Designing a minibinder against a PRD domain-containing protein

The target is a PRD domain-containing protein from Lactobacillaceae.

Target sequence: MVGKLPINSKYRSAIKKLTSIVTYQLAIDIDRESLDYNRFVTHLKFFWQYMMYNNEKQSIGDLSNDMLAIIKGKKVAAYECALKIKTFIHQTYNYDLSNEDLLYMTIHIARITENTGRQHDEV

Starting binder sequence: DDEFEAELEDAKPAFQADKEEAKEIFPGSSPEMLRRVLEMLEFQYEFFIRQLRLEHLEAEAEAAQ

A model of the two together, with the target as the first chain:
């Protein structure tokens, strides 16, 4: 029973907690009624459901470490945030994110930081 | 129903944004790296859509009982 990710109501609670971790860690303020917030939550839902069905995951094999090194260098803040999430998930659900999980989590988080900056630049 | 349709409509733009972010991170990297990242992002999206439809069908079946 240990190490299983939650479904249903605990899934939504986990998404809210992940959202809080990202917003605090990146020091961003997102309007919870905005389209950007909805898209960000949807990013986390993609990742969460992908994690739930571990036996259907595709592996990128030997490339995962090389890709992780690239994303660490380009998206440091998002990567550090993904590490905080890895720690939270391990402590809360006894589930260990792989390097591939970190890679994809970092992509999802990086999206939110790019979107926030770009909206303010349009003015 | 309405919530299901709204989540379905939100998922495609989010998936497209993830693909653009991957292209920003891995430009000029090995074409194999970018291809594999894009394939996995698409798998995540298709998997999410499949699970969303299954939850909707299960809800429809329970309502019909």
């Amino acid at each position: 029973m240990v190490g299983k990710l939650p479904i249903n109501s605990k899934y939504r609670s986990a998404i809210k907690k992940l959202t809080s971790i990202v917003t605090y860690q990146l020091a961003i303020d997102i309007d919870r009624e905005s389209l950007d917030y909805n898209r960000f939550v949807t990013h986390l839902k993609f990742f969460w459901q992908y994690m739930m069905y571990n036996n259907e995951k595709q592996s990128i094999g030997d490339l995962s470490n090389d890709m992780l090194a690239i994303i660490k260098g380009k998206k440091v803040a998002a990567y550090e945030c993904a590490l905080k999430i890895k720690t939270f998930i391990h402590q809360t659900y006894n589930y260990d994110l792989s390097n591939e999980d970190l890679l994809y989590m970092t992509i999802h988080i990086a999206r939110i930081t790019e979107n926030t900056g770009r909206q303010h630049d349009e003015v | 129903d309405d919530e299901f349709e709204a989540e379905l409509e939100d998922a495609k733009p989010a998936f497209q944004a993830d693909k653009e972010e991957a292209k920003e991170i891995f430009p000029g990297s090995s074409p194999e790296m970018l291809r594999r990242v894009l394939e996995m992002l698409e798998f995540q999206y298709e998997f999410f859509i499949r699970q969303l439809r299954l939850e909707h069908l299960e809800a429809e079946a329970e309502a019909a009982q």

All structures and binding effects here are predicted by computation, not measured.

Problem: What does E7W/F26L/M40F do to the starting binder?

Solution: Predicted affinity falls sharply, and the mutant cannot be placed reliably. In the parent sequence, Glu7 forms a salt bridge with target Lys45, the loop residue Phe26 lies against target Met67, Ile70 and Leu103, and Met40 meets target Tyr104. Any of these edits could be responsible.

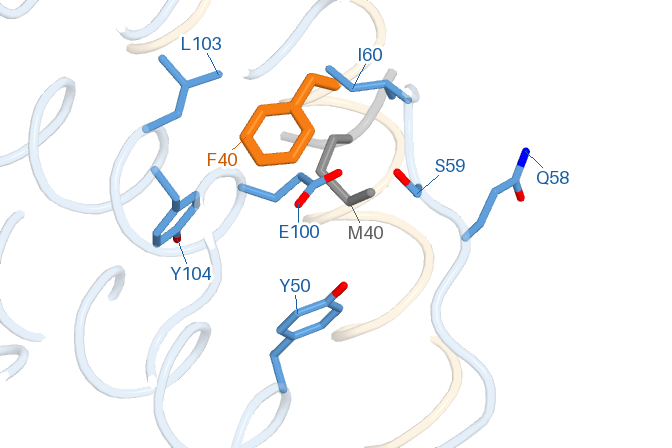
M40F near target Tyr50, Leu103 and Tyr104, with the old side chain gray, the new one orange and target residues blue. In every panel, a dashed line is a polar contact in that particular model; the text goes by what most predictions agree on, which may be fewer bonds.

Problem: How does K12R/A14V/D18L, in the first helix, compare?

Solution: Predicted affinity rises, and this becomes the parent sequence. Ala14 only grazed the target, whereas Val14 nestles against its Arg39, Thr42, His43 and Phe46. Leu18 trades aspartate's hydrogen bonds to target His43 and His108 for packing against those rings, Phe46 and Ile107. Position 12 has no lasting contact either way. Better nonpolar filling probably helps, though the edits are not separated.

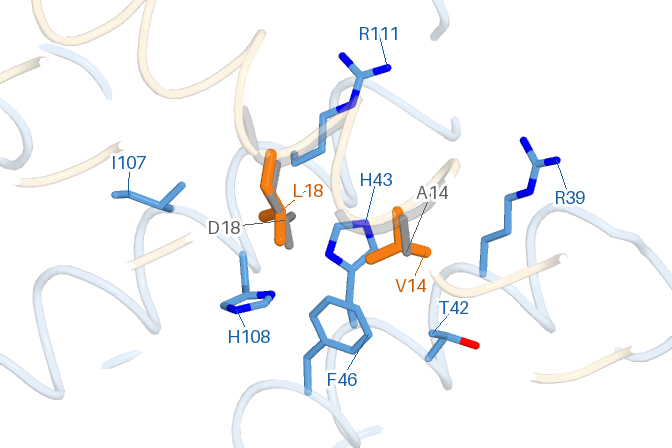
D18L and A14V beside target Arg39, His43, Phe46 and His108.

Problem: What follows from E21D/F26Q/M33G/F48H?

Solution: Predicted affinity drops steeply, with no dependable bound structure. Shortening Glu21 may strain its salt bridge to target Lys75, while replacing Phe26 and Met33 removes nonpolar cover from target Met67 and Ile70. Phe48, near target Phe46, changes too, so the cause is unresolved.

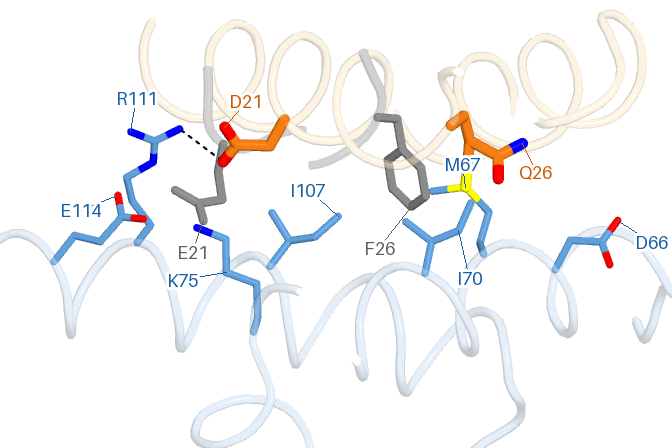
E21D and F26Q near target Met67, Ile70 and Lys75.

Problem: What about M33R alone, in the second helix?

Solution: Predicted affinity holds about level, and the parent sequence stays. Like methionine, Arg33 lies along target Met67 and Ile70, and it turns the contact with Asp66 into a salt bridge. The cost of taking charges out of water may offset that gain.

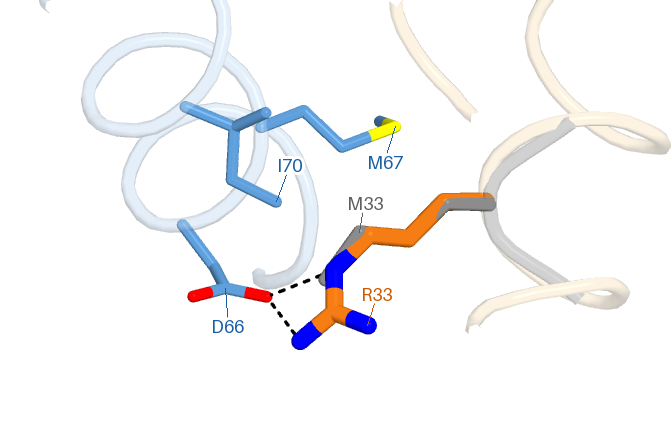
M33R beside target Asp66, Met67 and Ile70.

Problem: Where does E21H/F26I/R36L lead?

Solution: To a large fall in predicted affinity, without a trustworthy pose. Histidine lacks the negative charge that pairs Glu21 with target Lys75, and isoleucine lacks the ring of Phe26. These seem likelier causes than losing Arg36, which only skims the target in this parent sequence.

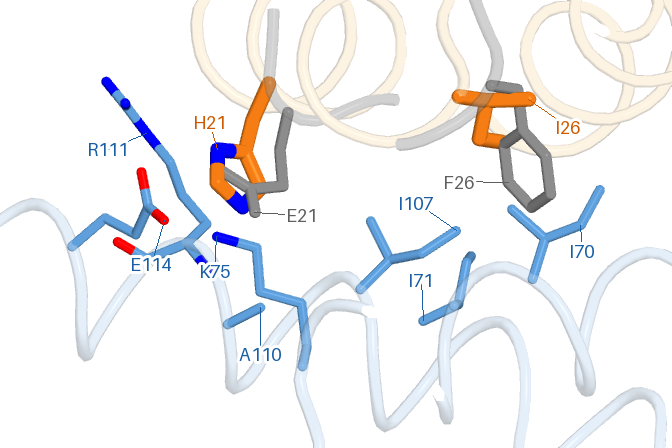
E21H and F26I near target Ile70, Lys75 and Arg111.

Problem: How does the binder take D10T/M33S/F48L/E55G?

Solution: Predicted affinity falls. Thr10 settles against target Thr42, but Ser33 keeps only target Met67, and Leu48 loses target Thr42 and Lys45. Glu55 had little contact to give up. Smaller side chains at 33 and 48 plausibly leave the surface less well covered.

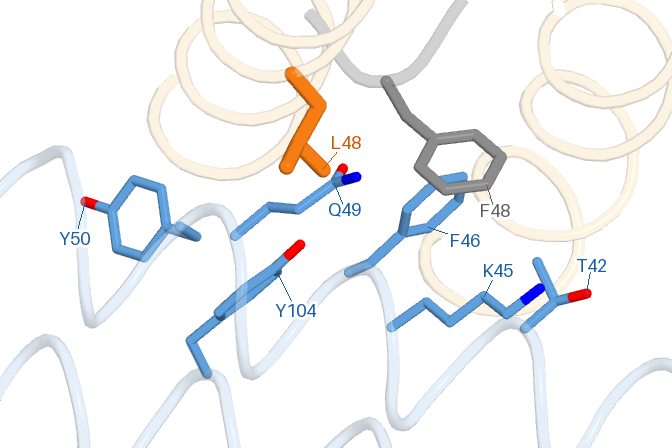
F48L near target Thr42, Lys45, Phe46 and Gln49.

Problem: What is the effect of F15W/F48I/E55R?

Solution: This mutant's predicted affinity is lower. Trp15 loses phenylalanine's contact with target Phe46, Ile48 touches only Phe46, and Arg55 merely brushes target Gln49. The salt bridge from binder Glu7 also disappears, and new packing along the second helix apparently does not compensate.

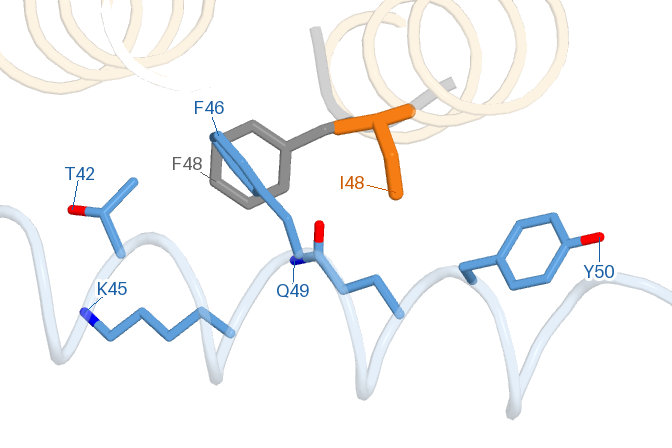
F48I near target Lys45, Phe46 and Gln49.

Problem: What happens with F48H by itself?

Solution: Predicted affinity rises, giving a new parent sequence. His48 gives up target Thr42 but stays against Lys45 and Phe46, and adds a hydrogen bond to Gln49. A flat ring with polar nitrogens seems to suit this mixed surface. The earlier loss with E21D/F26Q/M33G/F48H therefore probably arose from the other edits.

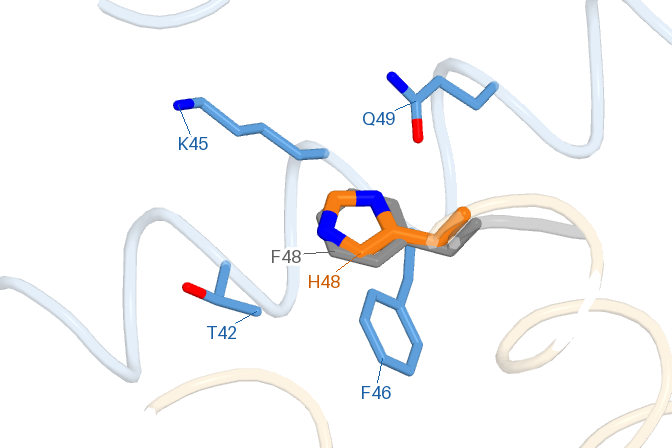
F48H beside target Lys45, Phe46 and Gln49.

Problem: What does I25G do at the end of the first helix?

Solution: Predicted affinity plunges, and no reliable complex emerges. Ile25 rests against target Ile71 and Lys75, with a backbone hydrogen bond to Lys74. Glycine removes the packing and may loosen the helix end that presents that bond.

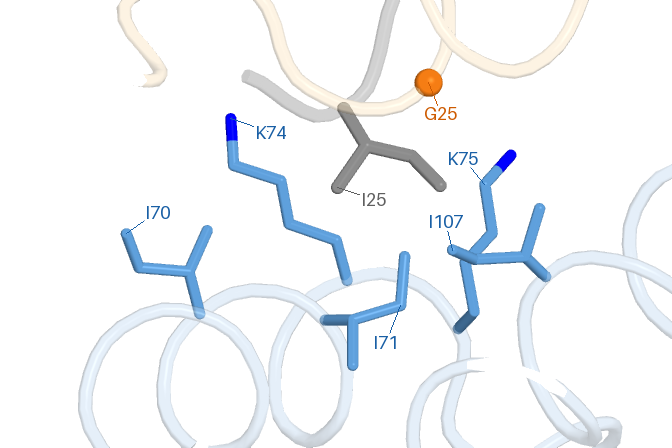
I25G near target Ile71, Lys74 and Lys75.

Problem: How does L18N/E24M/M33F/F43G fare?

Solution: There is a steep fall in predicted affinity. Asn18 hydrogen bonds to target His43 and His108 but loses Phe46. Met24 forfeits a salt bridge with target Lys75, and Gly43 abandons target Tyr53. Phe33 adds target Leu63 to its neighbors, but the losses apparently dominate.

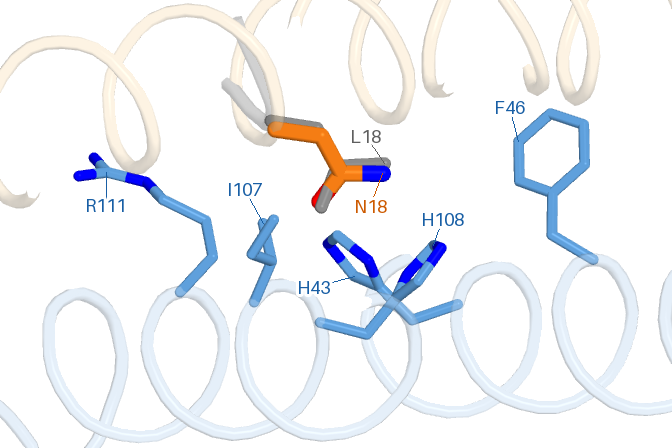
L18N among target His43, Phe46, Ile107 and His108.

Problem: And L18K on its own?

Solution: Predicted affinity falls. Lys18 hydrogen bonds to target Tyr104 and His108 but leaves His43 and Phe46, and nearby binder residues Ala11, Pro13 and Val14 lose contacts too. This site seems to prefer compact nonpolar bulk to a long charged chain, particularly with target Arg111 close by.

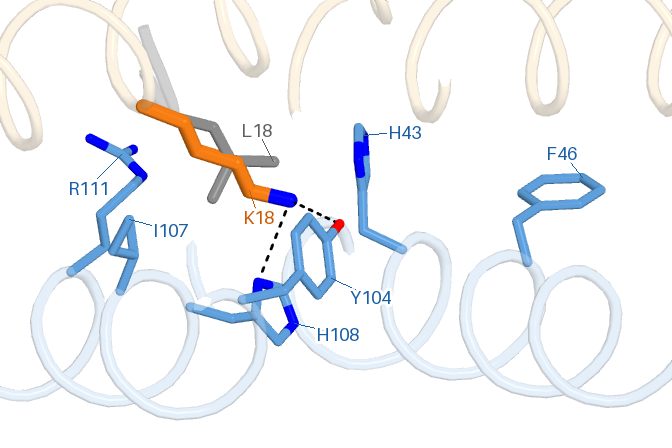
L18K among target His43, Phe46, Tyr104, His108 and Arg111.

Problem: What comes of V14S/I25D/H48E/Q51T?

Solution: Predicted affinity falls a long way, and the pose is uncertain. Polar groups replace Val14, beside target Phe46, and Ile25, beside target Ile71. His48 and Gln51, which both meet target Gln49, also change. Lost nonpolar packing is a reasonable guess, but no single edit can be blamed.

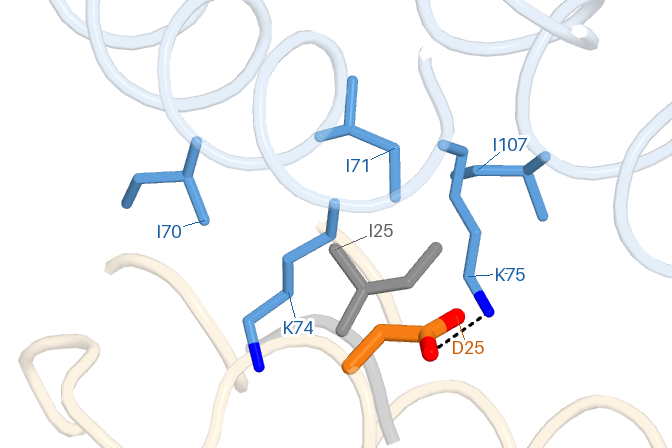
I25D near target Ile71, Lys74 and Lys75.

Problem: What does D10N, in the first helix, do?

Solution: Predicted affinity is essentially unchanged, and the edit is not kept. Both side chains only graze target Leu35, Asn38, Arg39 and Thr42, so the charge seems to matter little in this parent sequence.

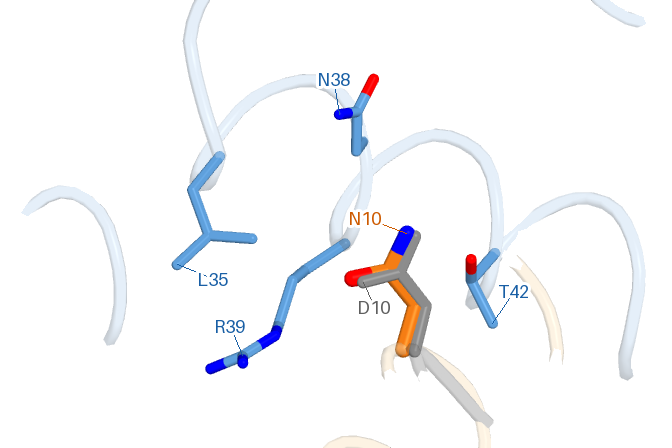
D10N near target Leu35, Asn38, Arg39 and Thr42.

Problem: How does F26D/F47I/H48S compare?

Solution: Predicted affinity falls heavily. Asp26 loses target Met67 and sets a charge beside Ile70. Ile47 leaves target Gln49 and hardly reaches Tyr53, while Ser48 keeps Phe46 but loses Lys45 and the hydrogen bond to Gln49. Each edit removes a ring, and the losses may add up.

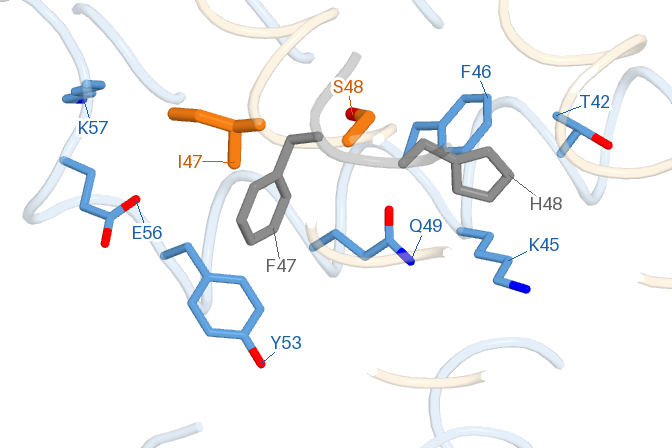
H48S and F47I near target Phe46, Gln49 and Tyr53.

Problem: What results from V14Y/R36W/Q44I/H48S?

Solution: Predicted affinity declines. Trp36 spreads across target Ile60, Met67, Leu103 and their neighbors, and Ile44 exchanges a hydrogen bond to target His108 for packing against Tyr104. Tyr14 bonds to His108 but leaves target Arg39, Thr42 and Phe46, perhaps being too large for valine's niche. Ser48 again loses target Gln49. Added bulk does not guarantee a better fit.

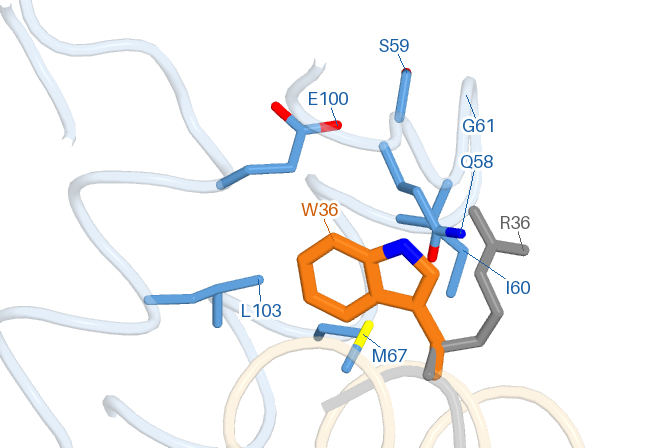
R36W near target Ile60, Met67, Glu100 and Leu103.

Problem: What does F26I alone do in the loop?

Solution: Predicted affinity falls. Phe26 spans target Met67 and Ile70, whereas Ile26 reaches only Met67, and binder Pro27 takes up the Ile70 contact. Both side chains are hydrophobic, so the ring's shape and reach probably matter.

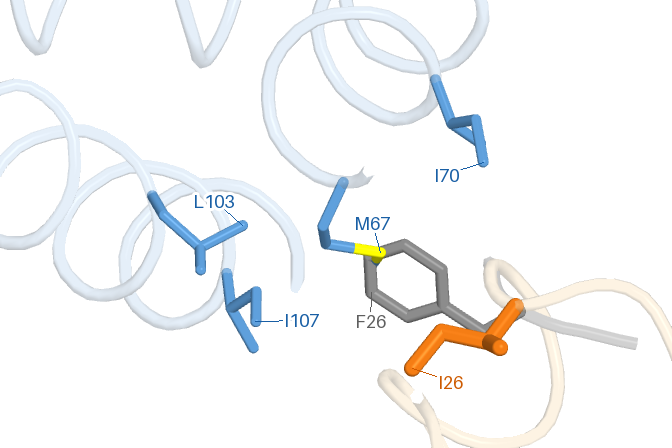
F26I near target Met67, Ile70 and Leu103.

Problem: What about F26G/E32W/V37R/F47Y?

Solution: A sharp fall in predicted affinity follows, with no convincing placement. Gly26 removes the ring from target Met67, and Arg37 introduces charge where valine met that same residue. Glu32 had no stable contact, and Tyr47 adds a hydroxyl to the ring facing target Gln49 and Tyr53. Disruption around Met67 is plausible but unproven.

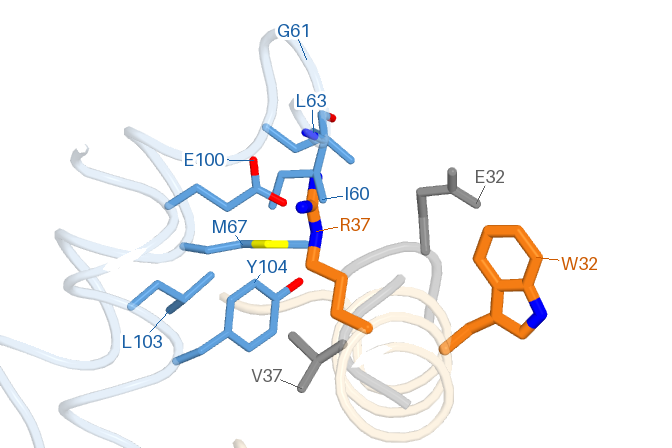
V37R and E32W, laid onto the earlier design's pose, with target Leu63, Met67 and Tyr104.

Problem: How does A17G/M33R/R36A/M40G fare?

Solution: Predicted affinity rises, and all these edits are kept. Arg33 again pairs with target Asp66. Gly17 draws back from target Arg111, Ala36 keeps Ile60 but loses its backbone hydrogen bond and Leu63, and Gly40 largely gives up Tyr50 and Tyr104. Binder Leu41 now meets target Tyr104. Trimming may let the helix settle differently, but the contacts do not clearly explain the gain, and M33R alone made little difference earlier.

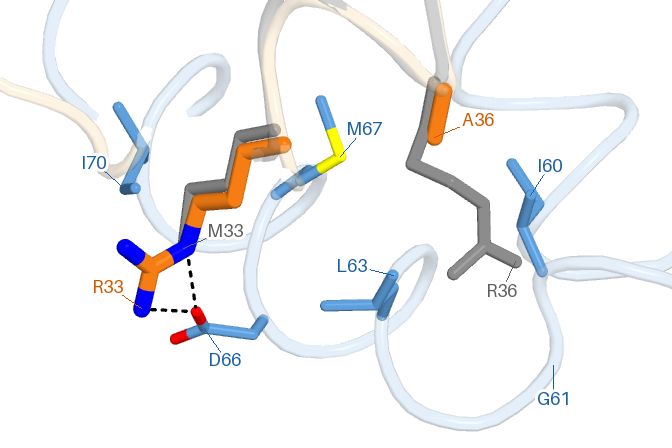
M33R and R36A near target Ile60, Asp66, Met67 and Ile70.

This last mutant is the best design, with a confidently modelled interface and far higher predicted affinity than the start. It carries K12R/A14V/A17G/D18L/M33R/R36A/M40G/F48H.

Final binder sequence: DDEFEAELEDARPVFQGLKEEAKEIFPGSSPERLRAVLEGLEFQYEFHIRQLRLEHLEAEAEAAQ

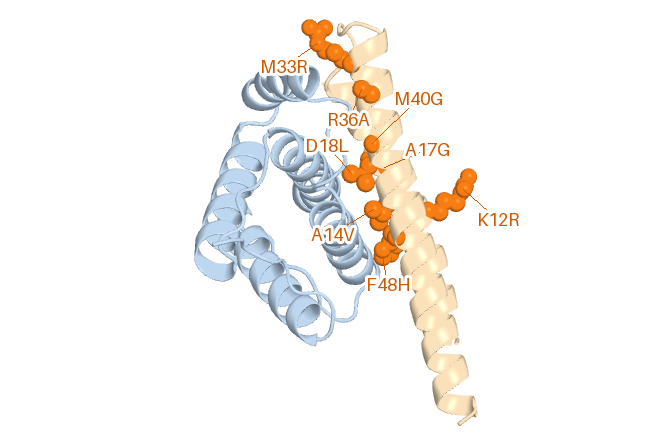
The final complex, with the target pale blue, the binder pale orange and side chains that differ from the start as orange spheres.

What does this target want from a binder? The predictions favor compact nonpolar side chains at binder positions 14 and 18, against target His43 and Phe46. They favor Ile25 against target Ile71, Phe26 across Met67 and Ile70, and histidine at 48 to combine packing with a hydrogen bond to Gln49. A long side chain at 33, methionine or arginine, covers target Asp66 through Ile70, and small residues at 17, 36 and 40 work in combination with Arg33.

The best model also retains Phe47 against target Tyr53, and salt bridges from Glu7 to target Lys45 and Glu21 to target Lys75, though none is tested alone. The clearest things to avoid, by these predictions, are lysine at 18, glycine at 25 and loss of the ring at 26.